# Nanobody swaps against a DUF302 protein

The target is a DUF302 domain-containing protein from Thermoactinomyces.

Target sequence: MYSYVVDVKGASTEQVLKRLEEKIAEHKFRLLWKYDISTKLFEQGIRFNQPYYILELSHADLTKQLLTEHPDCGFLLPAKCMVYWDQEKNTVRLGVLRLSELAKEVESERVKRIAGQLEKRLVEMVNQCTGEEMAS

Starting nanobody, numbered sequentially along the chain: QVQLQESGGGLVQAGGSLRLSCAASGSISSDYYYTWYRQAPGKQREWVATMYGDGNAYYASSVEGRFTLSRDNAKNTVYLQMNSLKPEDTAVYYCNLQQGGNTYWGQGTQVTVSS

Every structure and binding outcome here is a prediction from a modeled interface, not a measurement.

## CDR2 and its neighboring loops

What happens when the nanobody swaps aspartate 31 to glutamine in CDR1, plus tyrosine 52 to phenylalanine and tyrosine 58 to glutamate in CDR2?

Predicted affinity is far lower, so the starting design remains the reference, the best so far. Its Tyr58 lies against target Glu119 and Lys120 and hydrogen-bonds to Ser100 and Glu119. A glutamate there might repel Glu119, but the mutant has no reliable pose, and the three swaps cannot be separated.

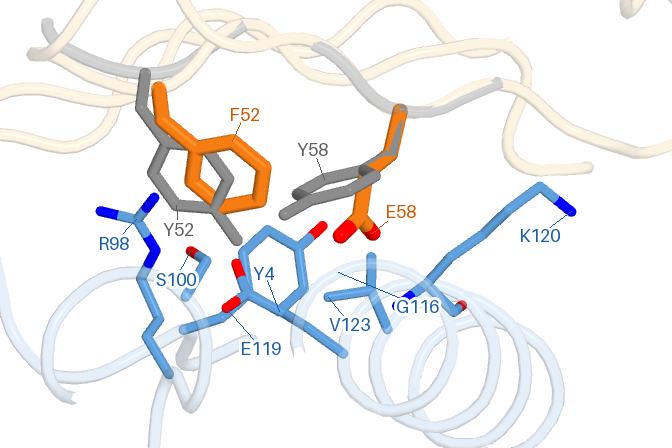
Tyrosine 58 to glutamate and tyrosine 52 to phenylalanine are overlaid on the reference pose, old side chains gray, new ones orange, and target residues including Tyr4, Arg98 and Glu119 blue. These views use one predicted model apiece and draw its polar contacts as dashes; the discussion ignores those that don't recur across predictions.

How does the reference respond to threonine 50 to tyrosine and tyrosine 52 to valine, with asparagine 102 to glutamine in CDR3?

This mutant is predicted to bind much more weakly and cannot be placed confidently. Binder Thr50 and Tyr52 both rest against target Tyr4, so enlarging one while shrinking the other may spoil the fit around that ring.

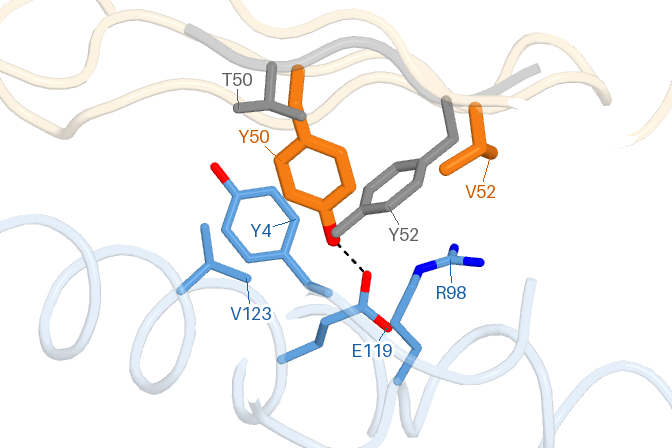
Threonine 50 to tyrosine and tyrosine 52 to valine appear with target Tyr4 and Arg98.

What about aspartate 31 to glutamate with tyrosine 58 to proline?

The pair is expected to reduce affinity, and its pose is uncertain. Proline lacks the ring and hydroxyl that meet target Glu119 and could distort the backbone, though disturbing binder Asp31's contact with target Met1 may also matter.

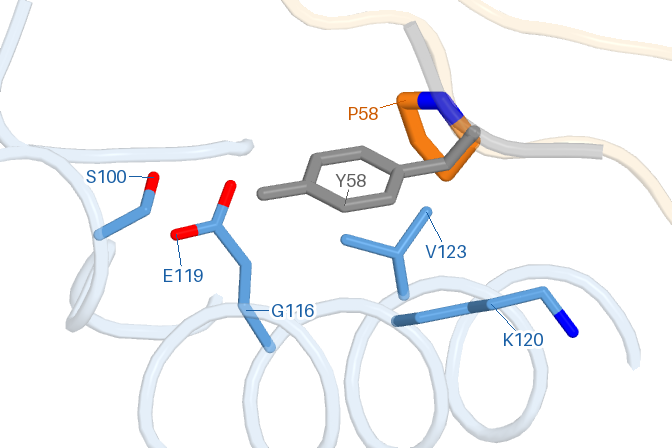
Tyrosine 58 to proline is shown near target Ser100, Glu119 and Lys120.

How do threonine 50 to isoleucine, aspartate 54 to serine and, in CDR3, glycine 101 to glutamate fare?

They are predicted to impair binding severely, leaving no dependable pose. Serine cannot replace the salt bridges from binder Asp54 to target Arg98 and Lys104. The other swaps could equally be responsible, by adding bulk beside target Tyr4 and Lys89.

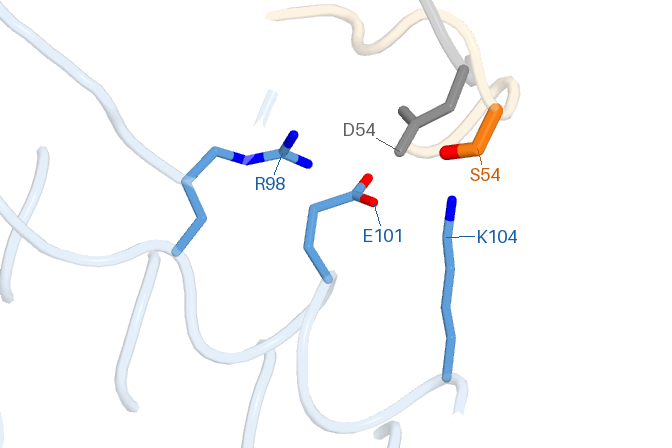
Aspartate 54 to serine is drawn with target Arg98, Glu101 and Lys104.

What does aspartate 54 to glutamate do by itself?

The mutant is predicted to bind more tightly and becomes the reference. Glu54 keeps the charge but loses both salt bridges and finds no steady partner, so its own contacts do not explain the gain.

The nanobody shifts, however. Its Asp31 and Tyr33 leave target Met1, Tyr33 gains packing against target Val6 and a hydrogen bond to the Asp7 backbone, and framework Tyr37 bonds to target Thr130. The benefit may come from this new seating.

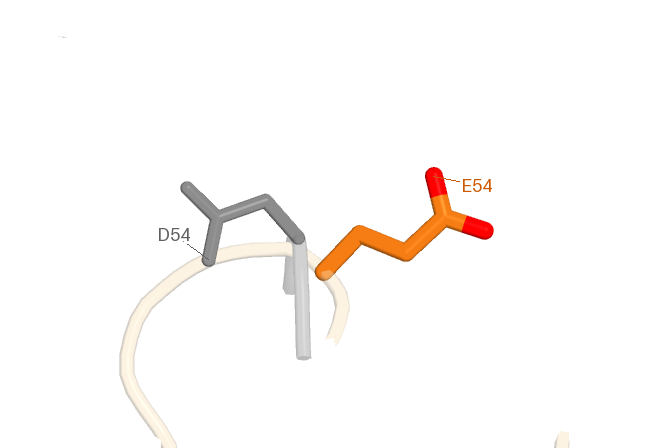
Aspartate 54 to glutamate is shown with the earlier binder laid onto the mutant's pose and no target residue near enough to draw.

## CDR3 and the target's N-terminal strand

With Glu54 carried forward, what follows from glutamine 98 to lysine in CDR3?

By the model, this mutant is far less likely to bind. In the reference, binder Gln98 only grazes target Asp7, Lys9 and Glu133. A positive charge here might be repelled by Lys9 despite the nearby acids, but there is no trustworthy pose to confirm that.

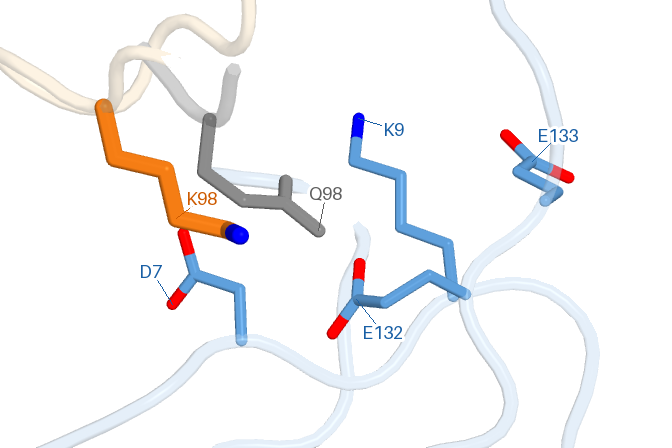
Glutamine 98 to lysine appears among target Asp7, Lys9, Glu132 and Glu133.

What if glutamine 98 to lysine comes with aspartate 31 to lysine and asparagine 102 to arginine?

Predicted affinity is much lower, with the pose unresolved. Since the shift, binder Asp31 forms a salt bridge with target Lys89, which a charge reversal could turn into repulsion. Binder Asn102 has no steady contact to lose.

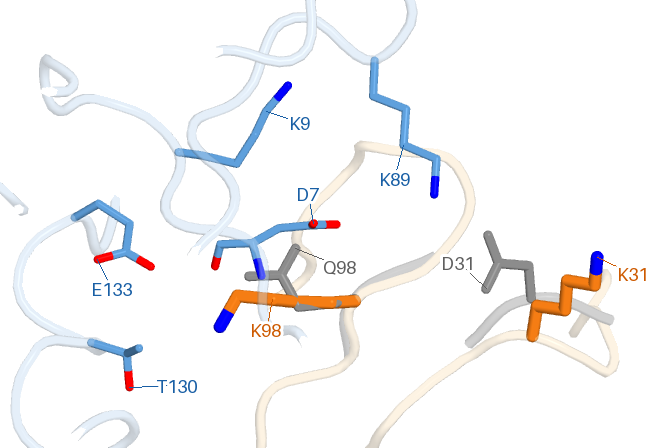
Glutamine 98 to lysine and aspartate 31 to lysine are overlaid on the reference pose near target Asp7, Lys9 and Lys89.

How do aspartate 31 to lysine and glutamine 98 to lysine behave alongside threonine 103 to histidine in CDR3?

The combination is expected to reduce affinity sharply and yields no convincing pose. Binder Thr103 normally leans on target Lys9, so this mutant may disturb that packing while bringing positive charges toward target Lys9 and Lys89.

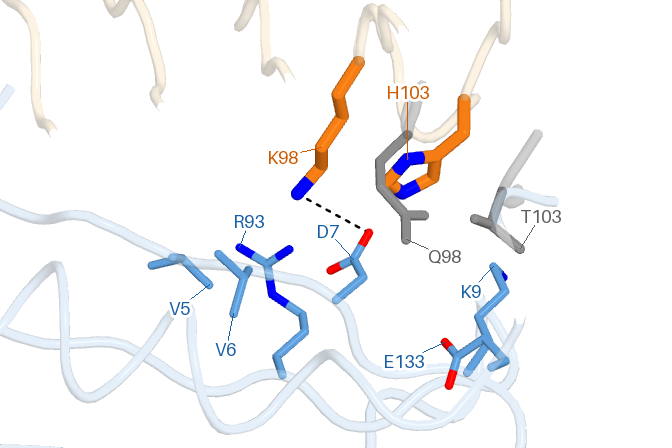
Glutamine 98 to lysine and threonine 103 to histidine are shown with target Val6, Asp7, Lys9 and Arg93.

And what of just glutamine 98 to lysine and threonine 103 to histidine?

This mutant is also predicted to bind far more weakly, with no settled placement. Keeping binder Asp31 is therefore not enough. Because Lys98 alone is already damaging in this reference, the result says little about His103.

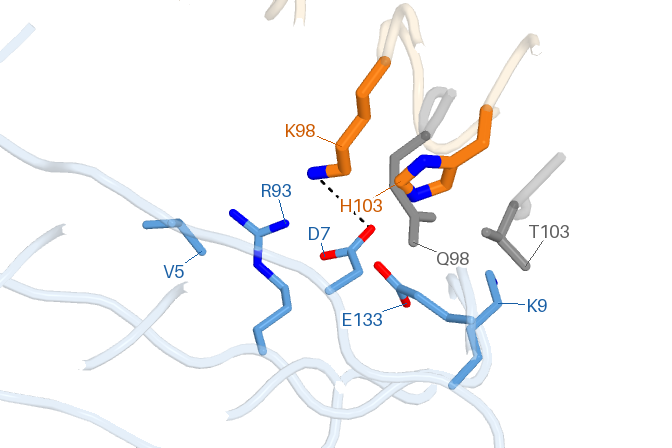
Glutamine 98 to lysine and threonine 103 to histidine sit near target Asp7, Lys9 and Glu133.

## Aromatic contacts and the CDR3 backbone

What comes of tyrosine 58 to tryptophan, glutamine 98 to histidine and glycine 101 to glutamine?

The model makes binding much less likely and offers no firm pose. In the reference, Tyr58 nestles against target Tyr4, Glu119 and Val123 and hydrogen-bonds to Arg98 and Glu119. Tryptophan is larger and lacks the hydroxyl, so it may fit poorly, although the CDR3 swaps could contribute too.

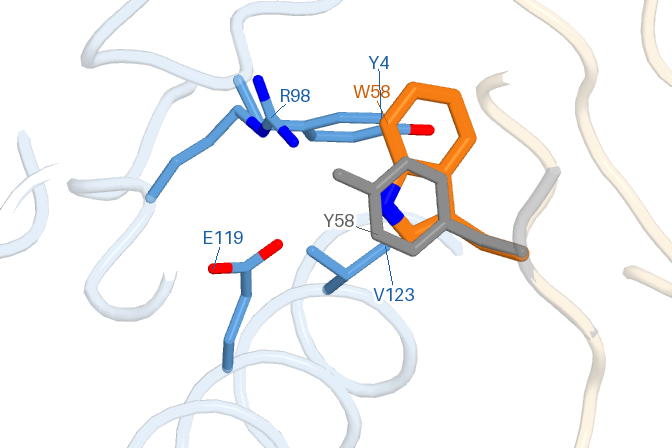
Tyrosine 58 to tryptophan is overlaid on the reference pose beside target Tyr4, Arg98, Glu119 and Val123.

How does tyrosine 33 to phenylalanine in CDR1 combine with threonine 50 to arginine?

Together they are predicted to impair binding greatly. Phenylalanine lacks the hydroxyl that probably links binder Tyr33 to the target's Asp7 backbone, and arginine puts a long, charged chain where compact Thr50 meets target Tyr4. Without a reliable pose, either explanation is possible.

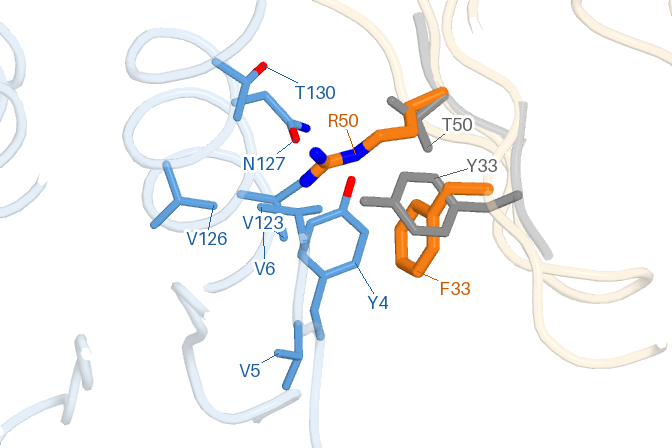
Threonine 50 to arginine and tyrosine 33 to phenylalanine are laid onto the reference pose near target Tyr4, Val6 and Val123.

What is the effect of tyrosine 52 to leucine alone?

Predicted affinity is far lower. Binder Tyr52 touches target Tyr4 and Val5 and hydrogen-bonds to the Val5 backbone, whereas Leu52 lies against Tyr4 and Arg98 without that bond. Binder Tyr33 and Asn56 also lose their hydrogen bonds to target Asp7 and Arg98, respectively. New Tyr33 packing and a salt bridge from Glu54 to target Arg98 apparently do not compensate.

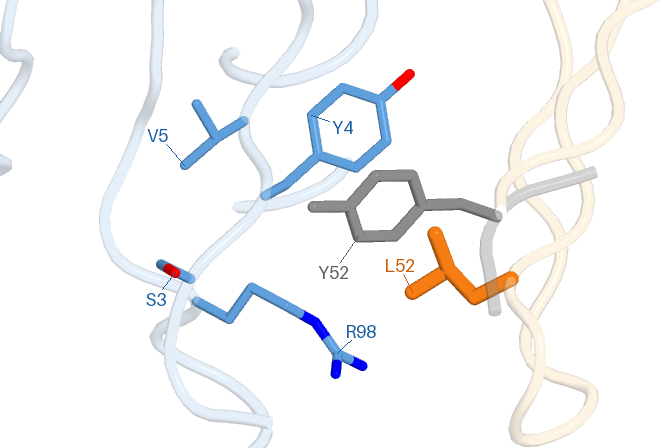
Tyrosine 52 to leucine is drawn with target Ser3, Tyr4, Val5 and Arg98.

Where do tyrosine 33 to phenylalanine, glycine 101 to serine and threonine 103 to isoleucine lead?

They are expected to reduce affinity substantially, and the mutant's placement is unclear. All three original residues contact the target stretch from Val6 to Lys9. Losing the Tyr33 hydroxyl is again a plausible cause, but it is not isolated.

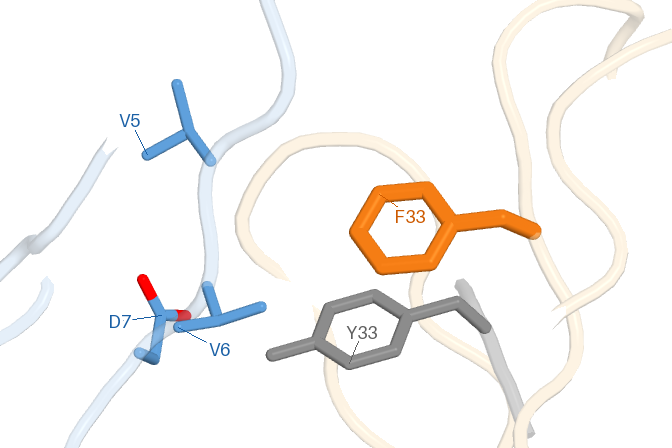
Tyrosine 33 to phenylalanine appears beside target Val5, Val6 and Asp7.

What does glycine 101 to tyrosine do on its own?

The mutant is predicted to bind much more weakly, with no credible pose. Binder Gly101 hydrogen-bonds through its backbone to target Lys9. Glycine permits turns that other residues resist, so a bulky ring may reshape the loop or crowd the target.

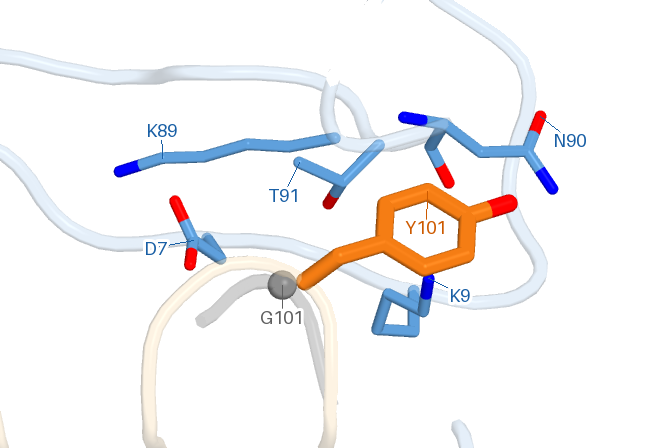
Glycine 101 to tyrosine is overlaid on the reference pose near target Asp7, Lys9 and Lys89.

## Around target Tyr4 and Asp7

What happens with tyrosine 52 to leucine and asparagine 56 to valine in CDR2, plus threonine 103 to histidine?

Predicted affinity is higher, and all three swaps join Glu54 in the reference. The pose shifts, and binder His103 trades threonine's contact with target Lys9 for a hydrogen bond to the Asp7 backbone and packing against Met134, roles that suit a polar ring.

Binder Leu52 and Tyr33 rest on target Tyr4. Val56 only brushes target Arg98, losing asparagine's hydrogen bond, while Glu54 forms a salt bridge with that arginine, close to the target's like-charged Glu101. Since Leu52 alone is unfavorable, Val56, His103 or both probably enable a seating that accommodates it.

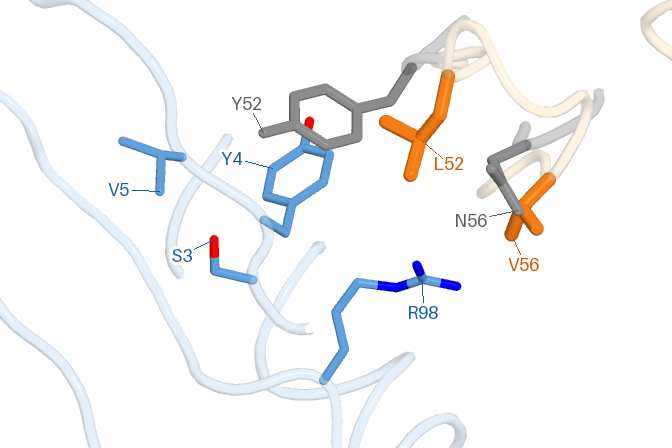
Tyrosine 52 to leucine and asparagine 56 to valine are shown with target Tyr4, Val5 and Arg98.

How does this reference respond to glycine 53 to serine in CDR2 with glutamine 98 to lysine?

The pair is predicted to improve binding, and both swaps are kept. In this reference, binder Gln98 already hydrogen-bonds to the backbone of target Val5 and Asp7. Lys98 keeps the Val5 bond and forms a salt bridge with Asp7, despite target Arg93 nearby.

Binder Ser53 lightly touches target Met1, where glycine had no steady contact. Binder Gly100 gains a backbone bond to target Lys89, as Gly101 loses its bond to Lys9. The preceding shift may explain why lysine now fits, though Ser53 could share the credit.

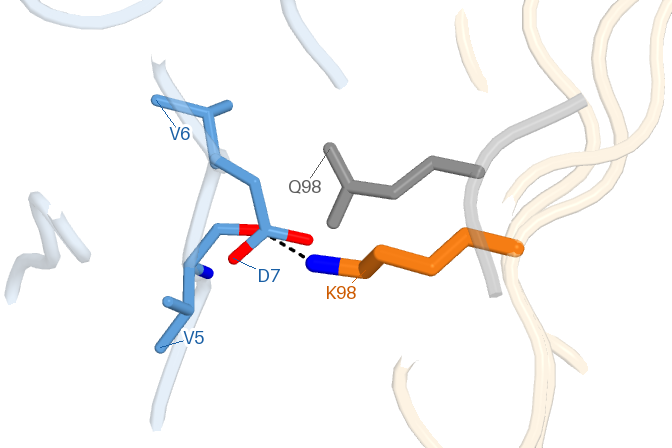
Glutamine 98 to lysine is drawn beside target Val5, Val6 and Asp7.

## The whole interface

This last mutant is the best overall, carrying Leu52, Ser53, Glu54, Val56, Lys98 and His103. It is predicted to bind far more tightly than the starting nanobody, with moderate confidence in the modeled interface.

Final sequence: QVQLQESGGGLVQAGGSLRLSCAASGSISSDYYYTWYRQAPGKQREWVATMLSEGVAYYASSVEGRFTLSRDNAKNTVYLQMNSLKPEDTAVYYCNLKQGGNHYWGQGTQVTVSS

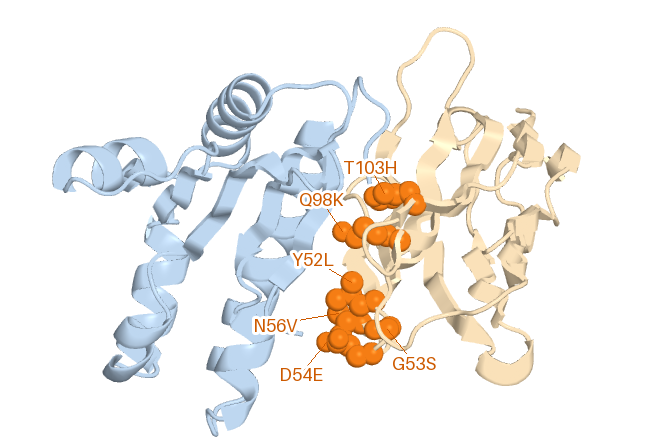
The final complex shows the target in pale blue and the binder in pale orange, with side chains that differ from the start as orange spheres.

The predictions favor a binder that hydrogen-bonds along the target's Ser3 to Asp7 strand and surrounds Tyr4. Tyrosines at binder positions 33 and 58 supply both packing and hydrogen bonds, with a compact threonine at 50. Position 52 favors tyrosine, with leucine succeeding only in the company of Val56 and His103. In that setting, Lys98 and His103 provide charged and polar partners for target Asp7.

Acidic side chains at binder positions 54 and 64 pair with target Arg98 and Lys120. Framework Trp47 covers the target helix at Val123, Glu124 and Asn127, and Trp105 meets target Met134, although no swap tests the framework.

The predictions disfavor a bulky ring at binder position 101, and Leu52 or Lys98 added with only Glu54 in place. Replacing Asp31, Tyr33, Thr50 or Tyr58 also looks risky, on the weaker evidence of combined swaps. Above all, they favor matching each side chain to the current pose, because a shift changes its partners.